# Design review: a minibinder against FlgN

The target was the FlgN protein from Bacillota, possibly a single domain of it: METKNYLQIMIDSLEKKKKVLQDIVDYNIQQENILQEKEFDGDIFQKNMEEKSACIDILNSLDEGFQSVYDRVRDDIQMYKQNYKNDIQRLQELIREVSSLSATIQAQESRNKVQIERKFRQLREETKTAKRSVSMANKYYQNMSRVSNEPQFMDKKK

The starting design was a 63-residue minibinder: MSEEISELELLEEMWKYIQELLEKEDFDNPDIDLAIAYLIVQNRILEFLIKESFKSYKKNKKK

Predicted structure:
């Protein structure tokens, strides 16, 4: 009785974890799109990163709860596996689904890390080019200012 | 940092080792402790990767 209730809590926890992992998959797809856009929107990127971080906090809480419940029932379900066969099979199914989503996220994170580094390298190079252009413009403006500021005639001749 | 890169490499080696043990497991007698260990290590890997990405963004944003 009590063990069946705890097993259902574990199943529910993994179903919640699966949904949170799917959210992370979606946030990583959004991140890919943000990085591929011609104009980089840093505010949207930061919000995306904050939302993923909040998902990690939820996952940590779910994992702590899952482990605590499992610790309470571990000996019972291992001793009487046949009594809980269907619940154990459901847990195994969910563990495989969660693992598959996690592997997808690991691959996404690897690819997105490369794109983040490439994007910021690109932005730094664009900044250097802009600084050179400003420096050249300032030198030209200074030369034009010197010529314009040299008095040629007083306007009082007439 | 160097220590954080070494931690990720250790976690990935643990993850691969546990995955190999799970693949050799008899489906009629599953090791739930091993499956849970796999999930824990995998979650630590995800946390590390996401936090490193956020640190890298903040570092580059300020620069």

The site ran along the target's helices, with Tyr70, Arg74 and Gln78 at one end and Phe45, Met49 and Phe120 at the other. Between them, hydrophobic residues such as Ile56, Ile95 and Ile105 lay among polar ones such as Lys17, Asp63 and Gln106. The binder met this surface with its second helix and the preceding loop.

All structures and binding effects described here were computed, not measured. Each mutant was built on the baseline, the best design up to that point, and compared with it.

## Ile45Val, Ile50Phe and Ser53Arg

In the starting binder, Ile45 rested against target Gln106, and Ile50 against target Lys52, Ile56 and Glu109. Binder Ser53 only grazed the target.

Predicted binding was greatly reduced. The mutant could not be placed reliably on the target, so no contacts explained the loss. Two larger side chains on successive helical turns may have crowded the interface.

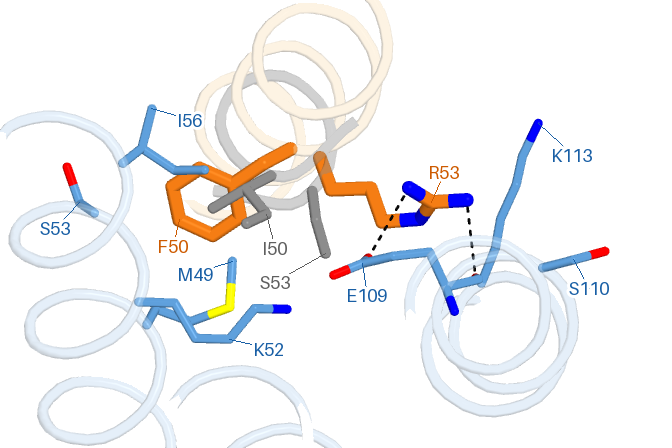
Binder edits Ile50Phe and Ser53Arg near target Met49, Ile56 and Glu109, with old side chains gray, new ones orange and target residues blue. Here and below, any dashes link polar atoms that lie close in one sampled model; only those that persist from model to model count as bonds in the text.

## Ile45Glu and Lys61Arg

These edits put a charge where binder Ile45 met target Gln106, and replaced the lysine that hydrogen-bonded to target Gln46.

The mutant ranked far lower, and its position on the target was uncertain. Glutamate in place of a hydrophobic side chain was the more drastic change, but either edit could have contributed.

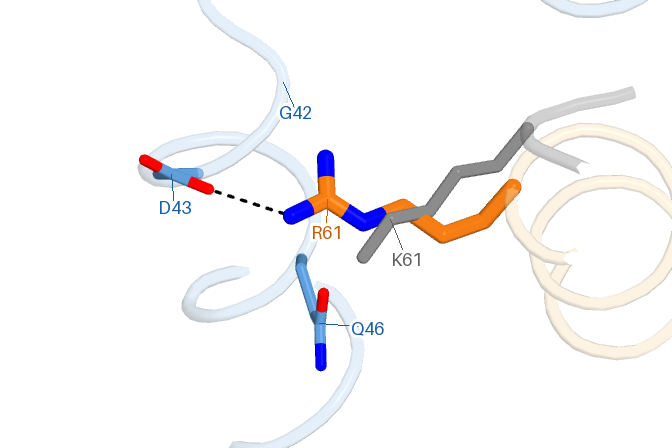
Binder edit Lys61Arg with target Gly42, Asp43 and Gln46.

## Asn29His and Asn43Pro

Both binder asparagines made hydrogen bonds: Asn29 from the loop to target Lys81, and Asn43 from the second helix to target Asn60 and Asp63.

This was a much poorer predicted binder, with no dependable bound arrangement. Proline lacks the backbone amide hydrogen that a helix needs, so it plausibly distorted the middle of the binding helix.

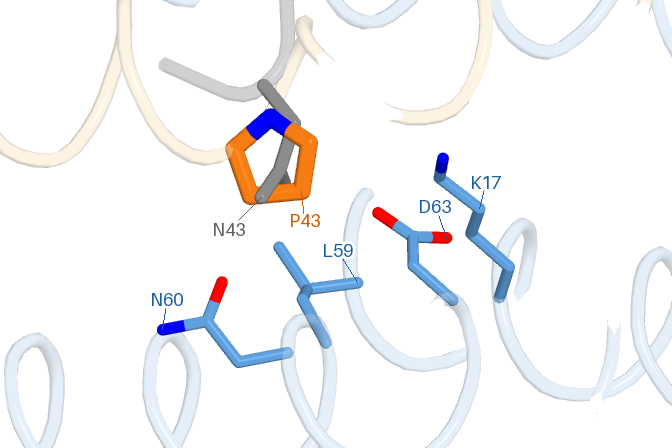
Binder edit Asn43Pro with target Lys17, Asn60 and Asp63.

## Ile32Met and Leu46Ala

One edit lengthened binder Ile32, which touched target Tyr70. The other shortened Leu46, which lay against target Ser102, Ile105 and Gln106.

Predicted binding was essentially unchanged, and the baseline stayed. Met32 kept target Tyr70 and added Ile88, Leu91 and Gln92, while Ala46 hardly reached target Ile105. A gain at one position may have offset a loss at the other.

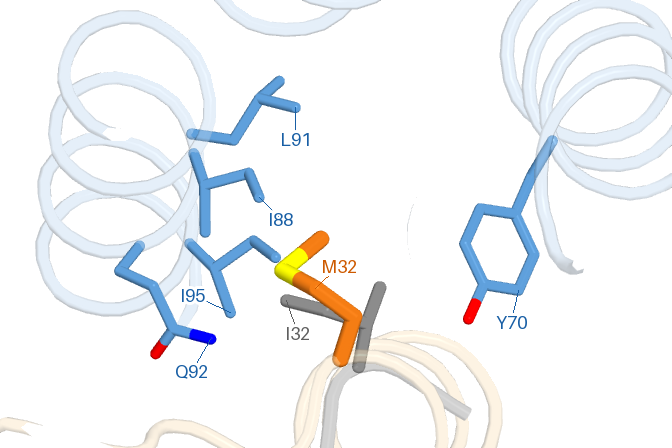
Binder edit Ile32Met with target Tyr70, Ile88, Leu91 and Gln92.

## Asp33Thr, Ile36Ser and Ile50Met

Binder Asp33 formed a salt bridge with target Arg74 and hydrogen bonds with target Tyr70 and Gln78. Binder Ile36 covered target Phe66 and Tyr70, while Ile50 met target Lys52, Ile56 and Glu109.

The mutant ranked lower. Thr33 held only target Tyr70, Ser36 exchanged target Phe66 for a hydrogen bond to Gln67, and Met50 kept the same partners. The lost salt bridge and aromatic packing were the likeliest costs.

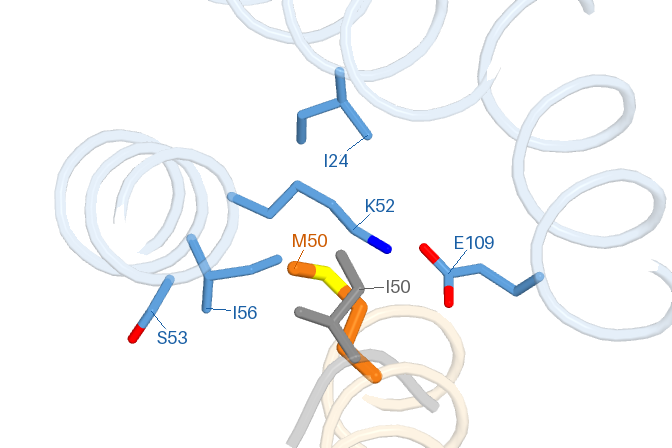
Binder edit Ile50Met with target Lys52, Ile56 and Glu109.

## Asn43Ser and Leu46Ile

Midway along the binding helix, Asn43 hydrogen-bonded to target Asn60 and Asp63, and Leu46 contacted target Ser102, Ile105 and Gln106.

Predicted binding was improved, and both edits entered the baseline. Ser43 hydrogen-bonded to target Lys17 and Asp63, while Ile46 stayed against target Ser102 and Ile105. A hydroxyl can both accept and donate hydrogen bonds, which may have suited that oppositely charged pair, although the two edits were not tested separately.

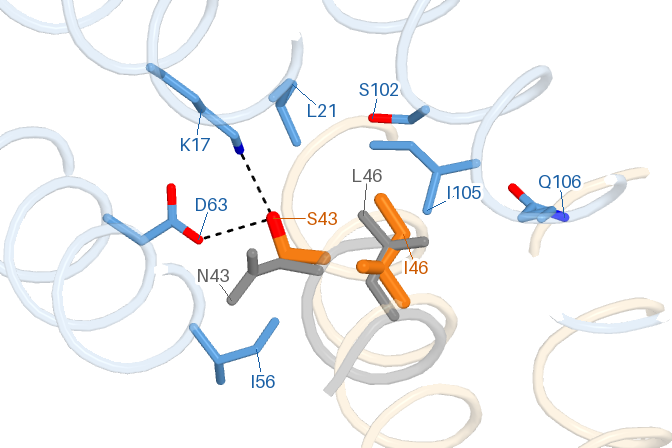
Binder edits Leu46Ile and Asn43Ser with target Lys17, Asp63, Ser102 and Ile105.

## Asp33Gln, Ile40Thr and Lys63Asp

Binder Asp33 still engaged target Tyr70, Arg74 and Gln78. Binder Ile40 leaned on target Asp63, and the binder's terminal Lys63 brushed target Arg124.

Together the edits were predicted to be harmful. Gln33 merely touched target Tyr70, and the other two new residues made only marginal contact. Losing the salt bridge and hydrogen bonds at position 33 probably mattered, perhaps alongside thinner packing at 40.

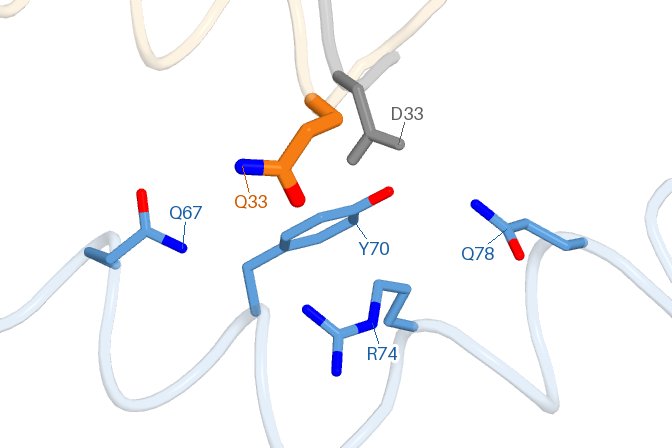
Binder edit Asp33Gln with target Tyr70, Arg74 and Gln78.

## Leu39Asp and Ser53Asn

Binder Leu39 made hydrophobic contact with target Ile95 and Val98, whereas binder Ser53 skimmed target Met49, Glu109 and Ile116.

The mutant was a better predicted binder and became the baseline. Asp39 formed a salt bridge with target Lys17, despite lying near the like-charged target Asp63. Asn53 hydrogen-bonded to the side chain and backbone of target Glu109 and rested against target Lys113. These polar contacts together apparently outweighed the leucine's lost packing.

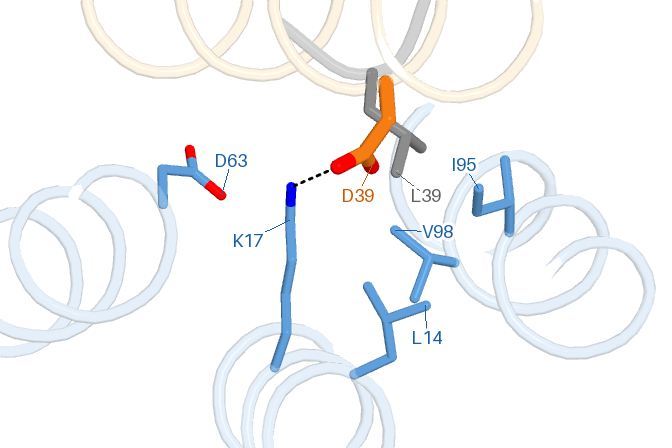
Binder edit Leu39Asp with target Lys17, Asp63, Ile95 and Val98.

## Phe27Met, Gln42Asn and Phe54Lys

Phe27, in the binder's loop, had no lasting target partner. Binder Gln42 hydrogen-bonded to target Ser99 and Gln106 and touched Ser102, while binder Phe54 lay on target Met49.

This mutant ranked higher, and all three edits were carried forward. Met27 remained unengaged, and Asn42 kept target Ser102 and Gln106 but released Ser99. Lys54 preserved the contact with target Met49 and added a hydrogen bond to target Ser53. Lysine's hydrocarbon stem and polar tip may have suited that mixed surface, though no edit could be credited alone.

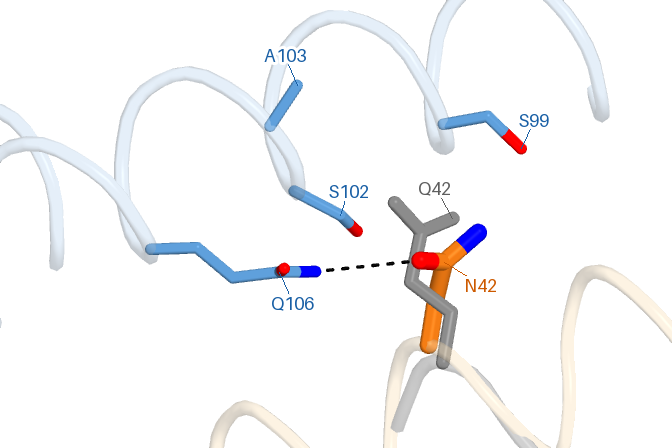
Binder edit Gln42Asn with target Ser99, Ser102 and Gln106.

## Asp28Gly, Asn60Leu and Lys61Ala

Binder Asn60 touched target Phe120 and hydrogen-bonded to target Arg124. Binder Lys61 now only grazed target Gln46 and Phe120, and loop residue Asp28 had no regular partner.

Predicted binding was reduced. Leu60 and Ala61 both contacted target Phe120, and Leu60 also reached target Glu117, but the bond to Arg124 disappeared. The added packing may not have repaid that loss, and Gly28 may have loosened the loop.

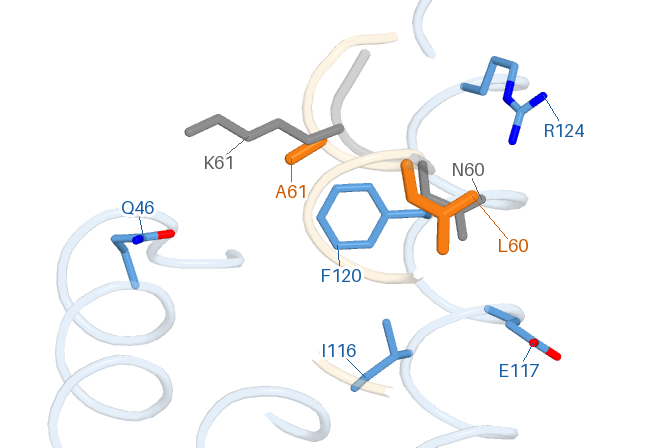
Binder edits Asn60Leu and Lys61Ala with target Glu117, Phe120 and Arg124.

## Asp33Tyr and Ile46Lys

These edits replaced the binder aspartate that linked target Tyr70, Arg74 and Gln78, and the isoleucine beside target Ser102 and Ile105.

The result was a far poorer predicted binder. Tyr33 retained just a glancing contact with target Tyr70, while Lys46 lay against target Leu21 and Ile105. Binder Asn42 also lost its contacts. Dismantling a polar network and placing a charge among hydrophobic residues were both plausible causes.

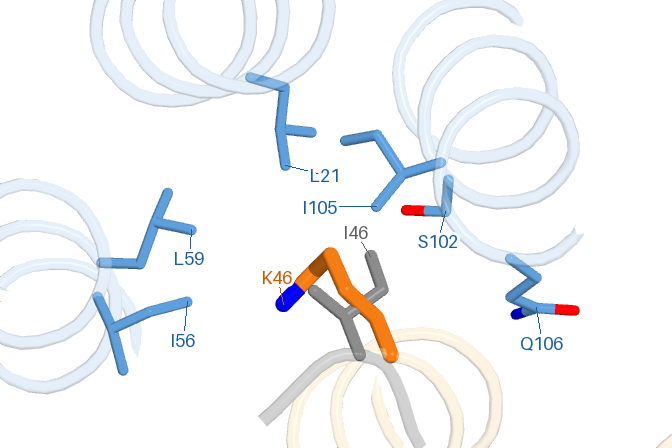
Binder edit Ile46Lys with target Leu21, Ser102 and Ile105.

## Ile36Leu, Arg44Tyr and Lys61Thr

Binder Ile36 sat against target Phe66 and Tyr70. The other two binder residues made faint contacts, Arg44 with target Asn60 and Asp63, and Lys61 with target Gln46 and Phe120.

The combination ranked lower. Leu36 kept both aromatic partners, Tyr44 found no stable contact, and Thr61 met target Phe120. Binder Glu47 lost a hydrogen bond to target Asn60, but the contacts otherwise explained little.

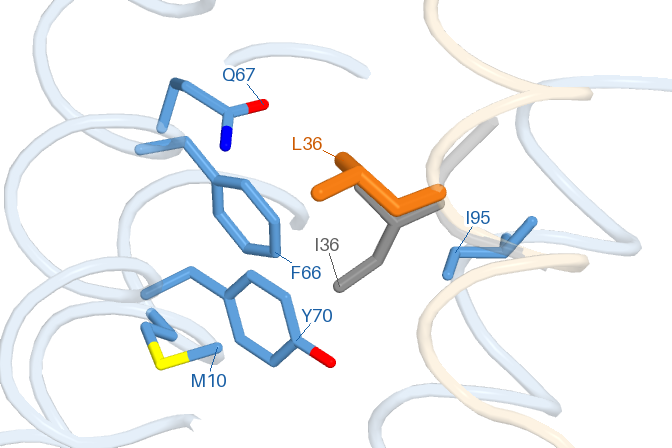
Binder edit Ile36Leu with target Phe66 and Tyr70.

## Leu10Ile, Ile40Leu and Ile50Tyr

Leu10, in the binder's first helix, had no persistent target contact. Binder Ile40 brushed target Gln67, and Ile50 nestled against target Ile24, Ile56 and Glu109.

The edits were predicted to be harmless but were not kept. Leu40 settled against target Gln67. Tyr50 stayed on target Ile56, reached Lys52, and hydrogen-bonded to target Ser53 and the Met49 backbone. Binder Glu47, Lys54 and Tyr57 each lost a contact there, suggesting that tyrosine mostly took over its neighbours' interactions.

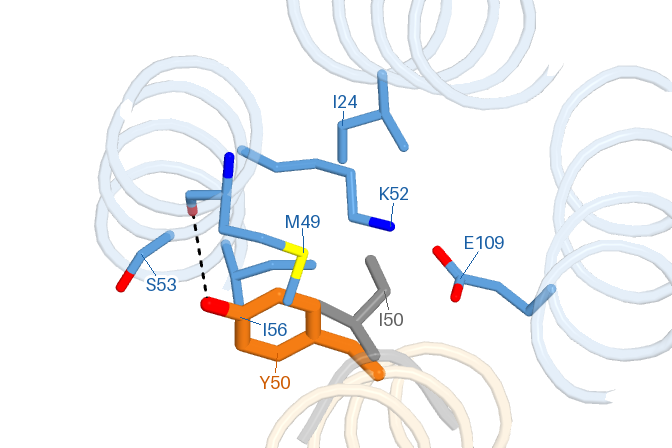
Binder edit Ile50Tyr with target Met49, Lys52, Ser53 and Ile56.

## Glu25Tyr and Ile46Ala

Binder Glu25 lay in the loop without a consistent partner, while Ile46 contacted target Ser102 and Ile105.

This was a poorer predicted binder. Tyr25 gained no firm contact, Ala46 scarcely reached the target, and binder Ser43 lost its bond to target Asp63. Reduced packing at 46 was the likely cause. Alanine had been tolerated there earlier, but on a different baseline and with Met32 possibly compensating.

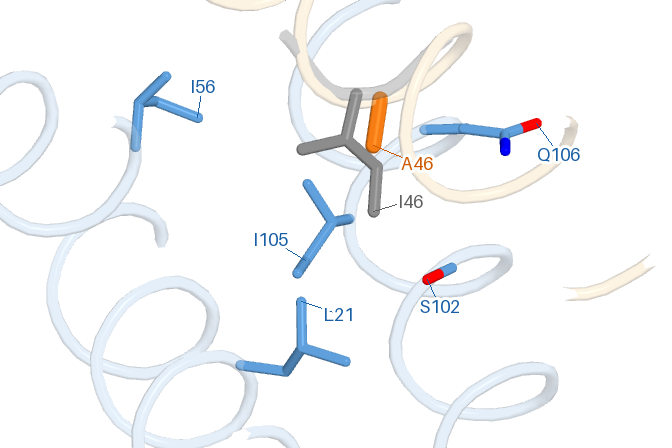
Binder edit Ile46Ala with target Ser102, Ile105 and Gln106.

## Pro30Ile and Ile50Tyr

The binder's loop proline rested on target Gln92, and its Ile50 on target Ile24, Ile56 and Glu109.

The pair was predicted to be harmful. Ile30 made a backbone hydrogen bond to target Gln92, and Tyr50 again engaged target Met49 and Ser53 as its neighbours lost contacts. Since Tyr50 had been tolerated in other company, suspicion fell on removing the proline, which may have stiffened the loop.

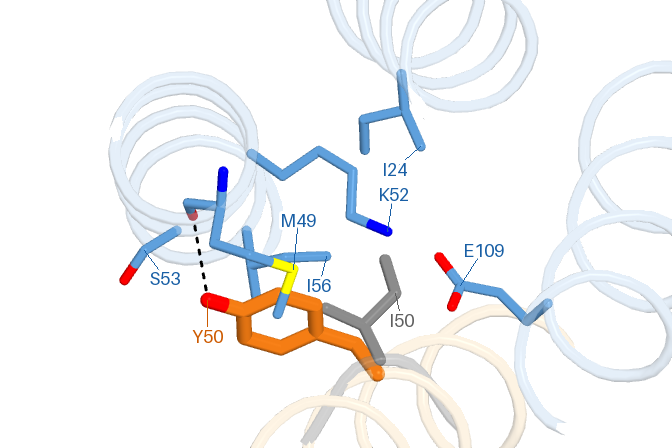
Binder edit Ile50Tyr with target Ile24, Met49, Ser53 and Glu109.

## Ile50Tyr and Ser56Thr

Here the same replacement of binder Ile50 accompanied an edit at Ser56, which lightly touched target Glu117.

The mutant ranked about level with the baseline and was not adopted. Thr56 contacted target Lys113, Ile116 and Glu117, and Tyr50 covered target Met49, Lys52, Ser53 and Ile56. Binder Glu47, Lys54 and Tyr57 again lost contacts, so gains and losses may have cancelled.

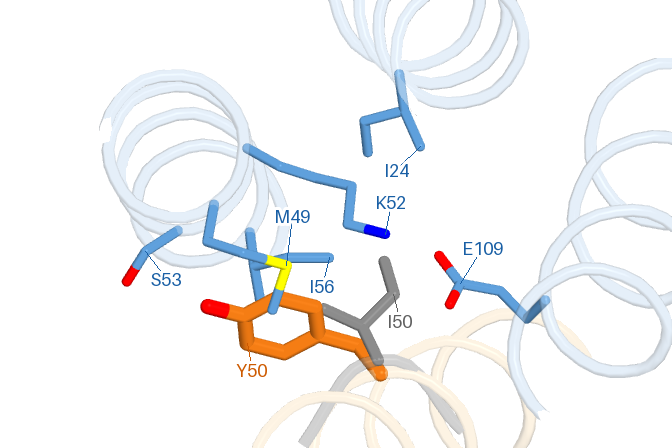
Binder edit Ile50Tyr beside target Met49, Lys52 and Ile56.

## Ala35Lys and Asn42Val

Binder Ala35 sat against target Ile95, while Asn42 touched target Ser102 and hydrogen-bonded to target Gln106.

Predicted binding was reduced. Lys35 contacted target Gln92 instead of Ile95, and Val42 kept target Ser102 but lost the hydrogen bond. These losses seemingly outweighed the bonds that the binder's loop regained with target Lys81.

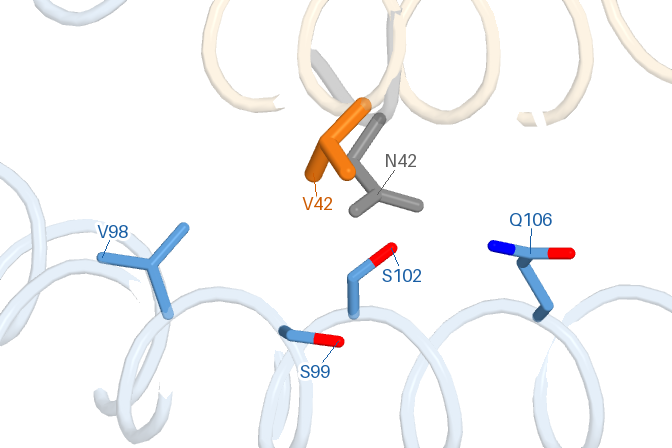
Binder edit Asn42Val with target Ser102 and Gln106.

## Asp33Val and Asp39Trp

Both binder aspartates formed salt bridges, Asp33 with target Arg74 and Asp39 with target Lys17.

The mutant ranked far lower. Val33 touched only target Tyr70, while Trp39 spread across target Leu14, Lys17, Asp63 and Phe66, with a backbone hydrogen bond to Lys17. This broad contact probably could not replace the salt bridges and the hydrogen bonds lost from binder positions 33, 42 and 47.

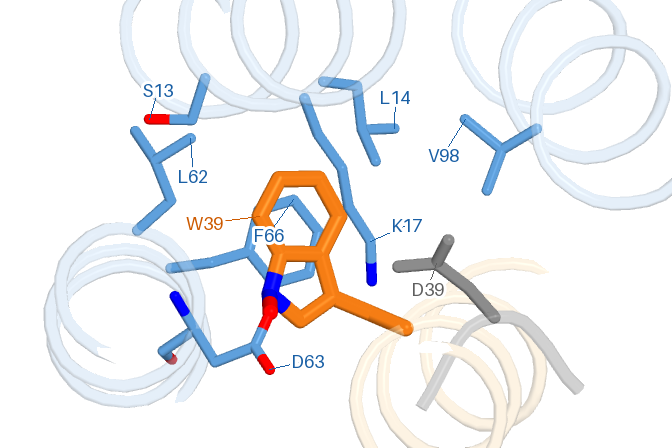
Binder edit Asp39Trp with target Leu14, Lys17, Asp63 and Phe66.

## Pro30Ile, Ile32Leu and Asn60Leu

Binder Pro30 and Ile32 both touched target Gln92, with Ile32 also meeting target Tyr70. Binder Asn60 engaged target Phe120 and Arg124.

The mutant was a poorer predicted binder. Ile30 bonded through its backbone to target Gln92, Leu32 met target Tyr70 and Leu91, and Leu60 traded the bond to target Arg124 for wider packing. Pro30Ile and Asn60Leu had each appeared in a lower-ranked mutant before, so either or both may have been responsible.

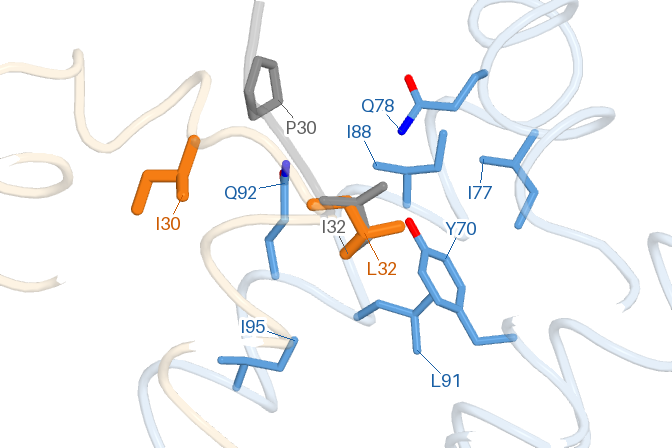
Binder edits Ile32Leu and Pro30Ile with target Tyr70, Leu91 and Gln92.

## The final design

The best design combined Phe27Met, Leu39Asp, Gln42Asn, Asn43Ser, Leu46Ile, Ser53Asn and Phe54Lys. It ranked far higher than the start, and its interface was predicted with confidence.

Its sequence was: MSEEISELELLEEMWKYIQELLEKEDMDNPDIDLAIAYDIVNSRIIEFLIKENKKSYKKNKKK

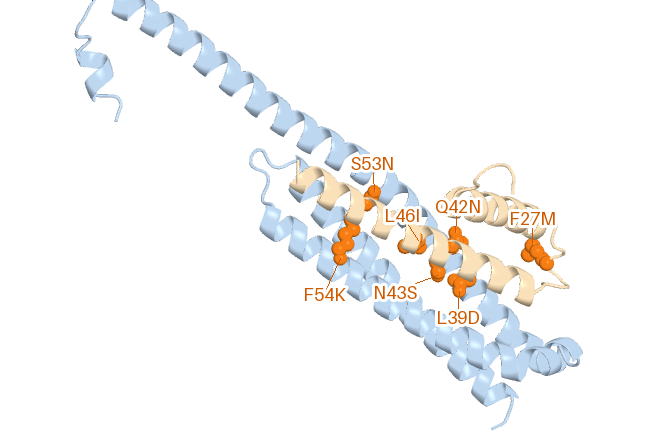
The whole final complex, with the target pale blue, the binder pale orange and side chains that differ from the start as orange spheres.

## What the target wanted from a binder

The predictions favored a continuous helix that matched the target's charged and polar groups. Because edits always came in combination, each positional preference remained an inference. The most consistent was for binder Asp33, facing target Tyr70, Arg74 and Gln78: every mutant that replaced it ranked lower. The higher-ranked designs also placed an acid at 39 and a small hydroxyl at 43 near target Lys17, short amides at 42 and 53 against target Gln106 and Glu109, and lysine at 54 beside target Met49 and Ser53. They kept binder Asn60 for target Arg124.

Among these polar contacts, the predictions favored retaining hydrophobic packing: binder Ile32 and Ile36 on target Tyr70, Ala35 on target Ile95, Ile46 on target Ile105, Ile50 on target Ile56, and Tyr57 on target Phe45 and Phe120. Tyrosine at 50 was at best neutral.

The edits to avoid, judged by predicted binding, were proline within the helix, charges at binder positions 35, 45 or 46, removal of the loop's Pro30, and above all the exchange of well-paired polar side chains for hydrophobic ones, even where those touched more of the target.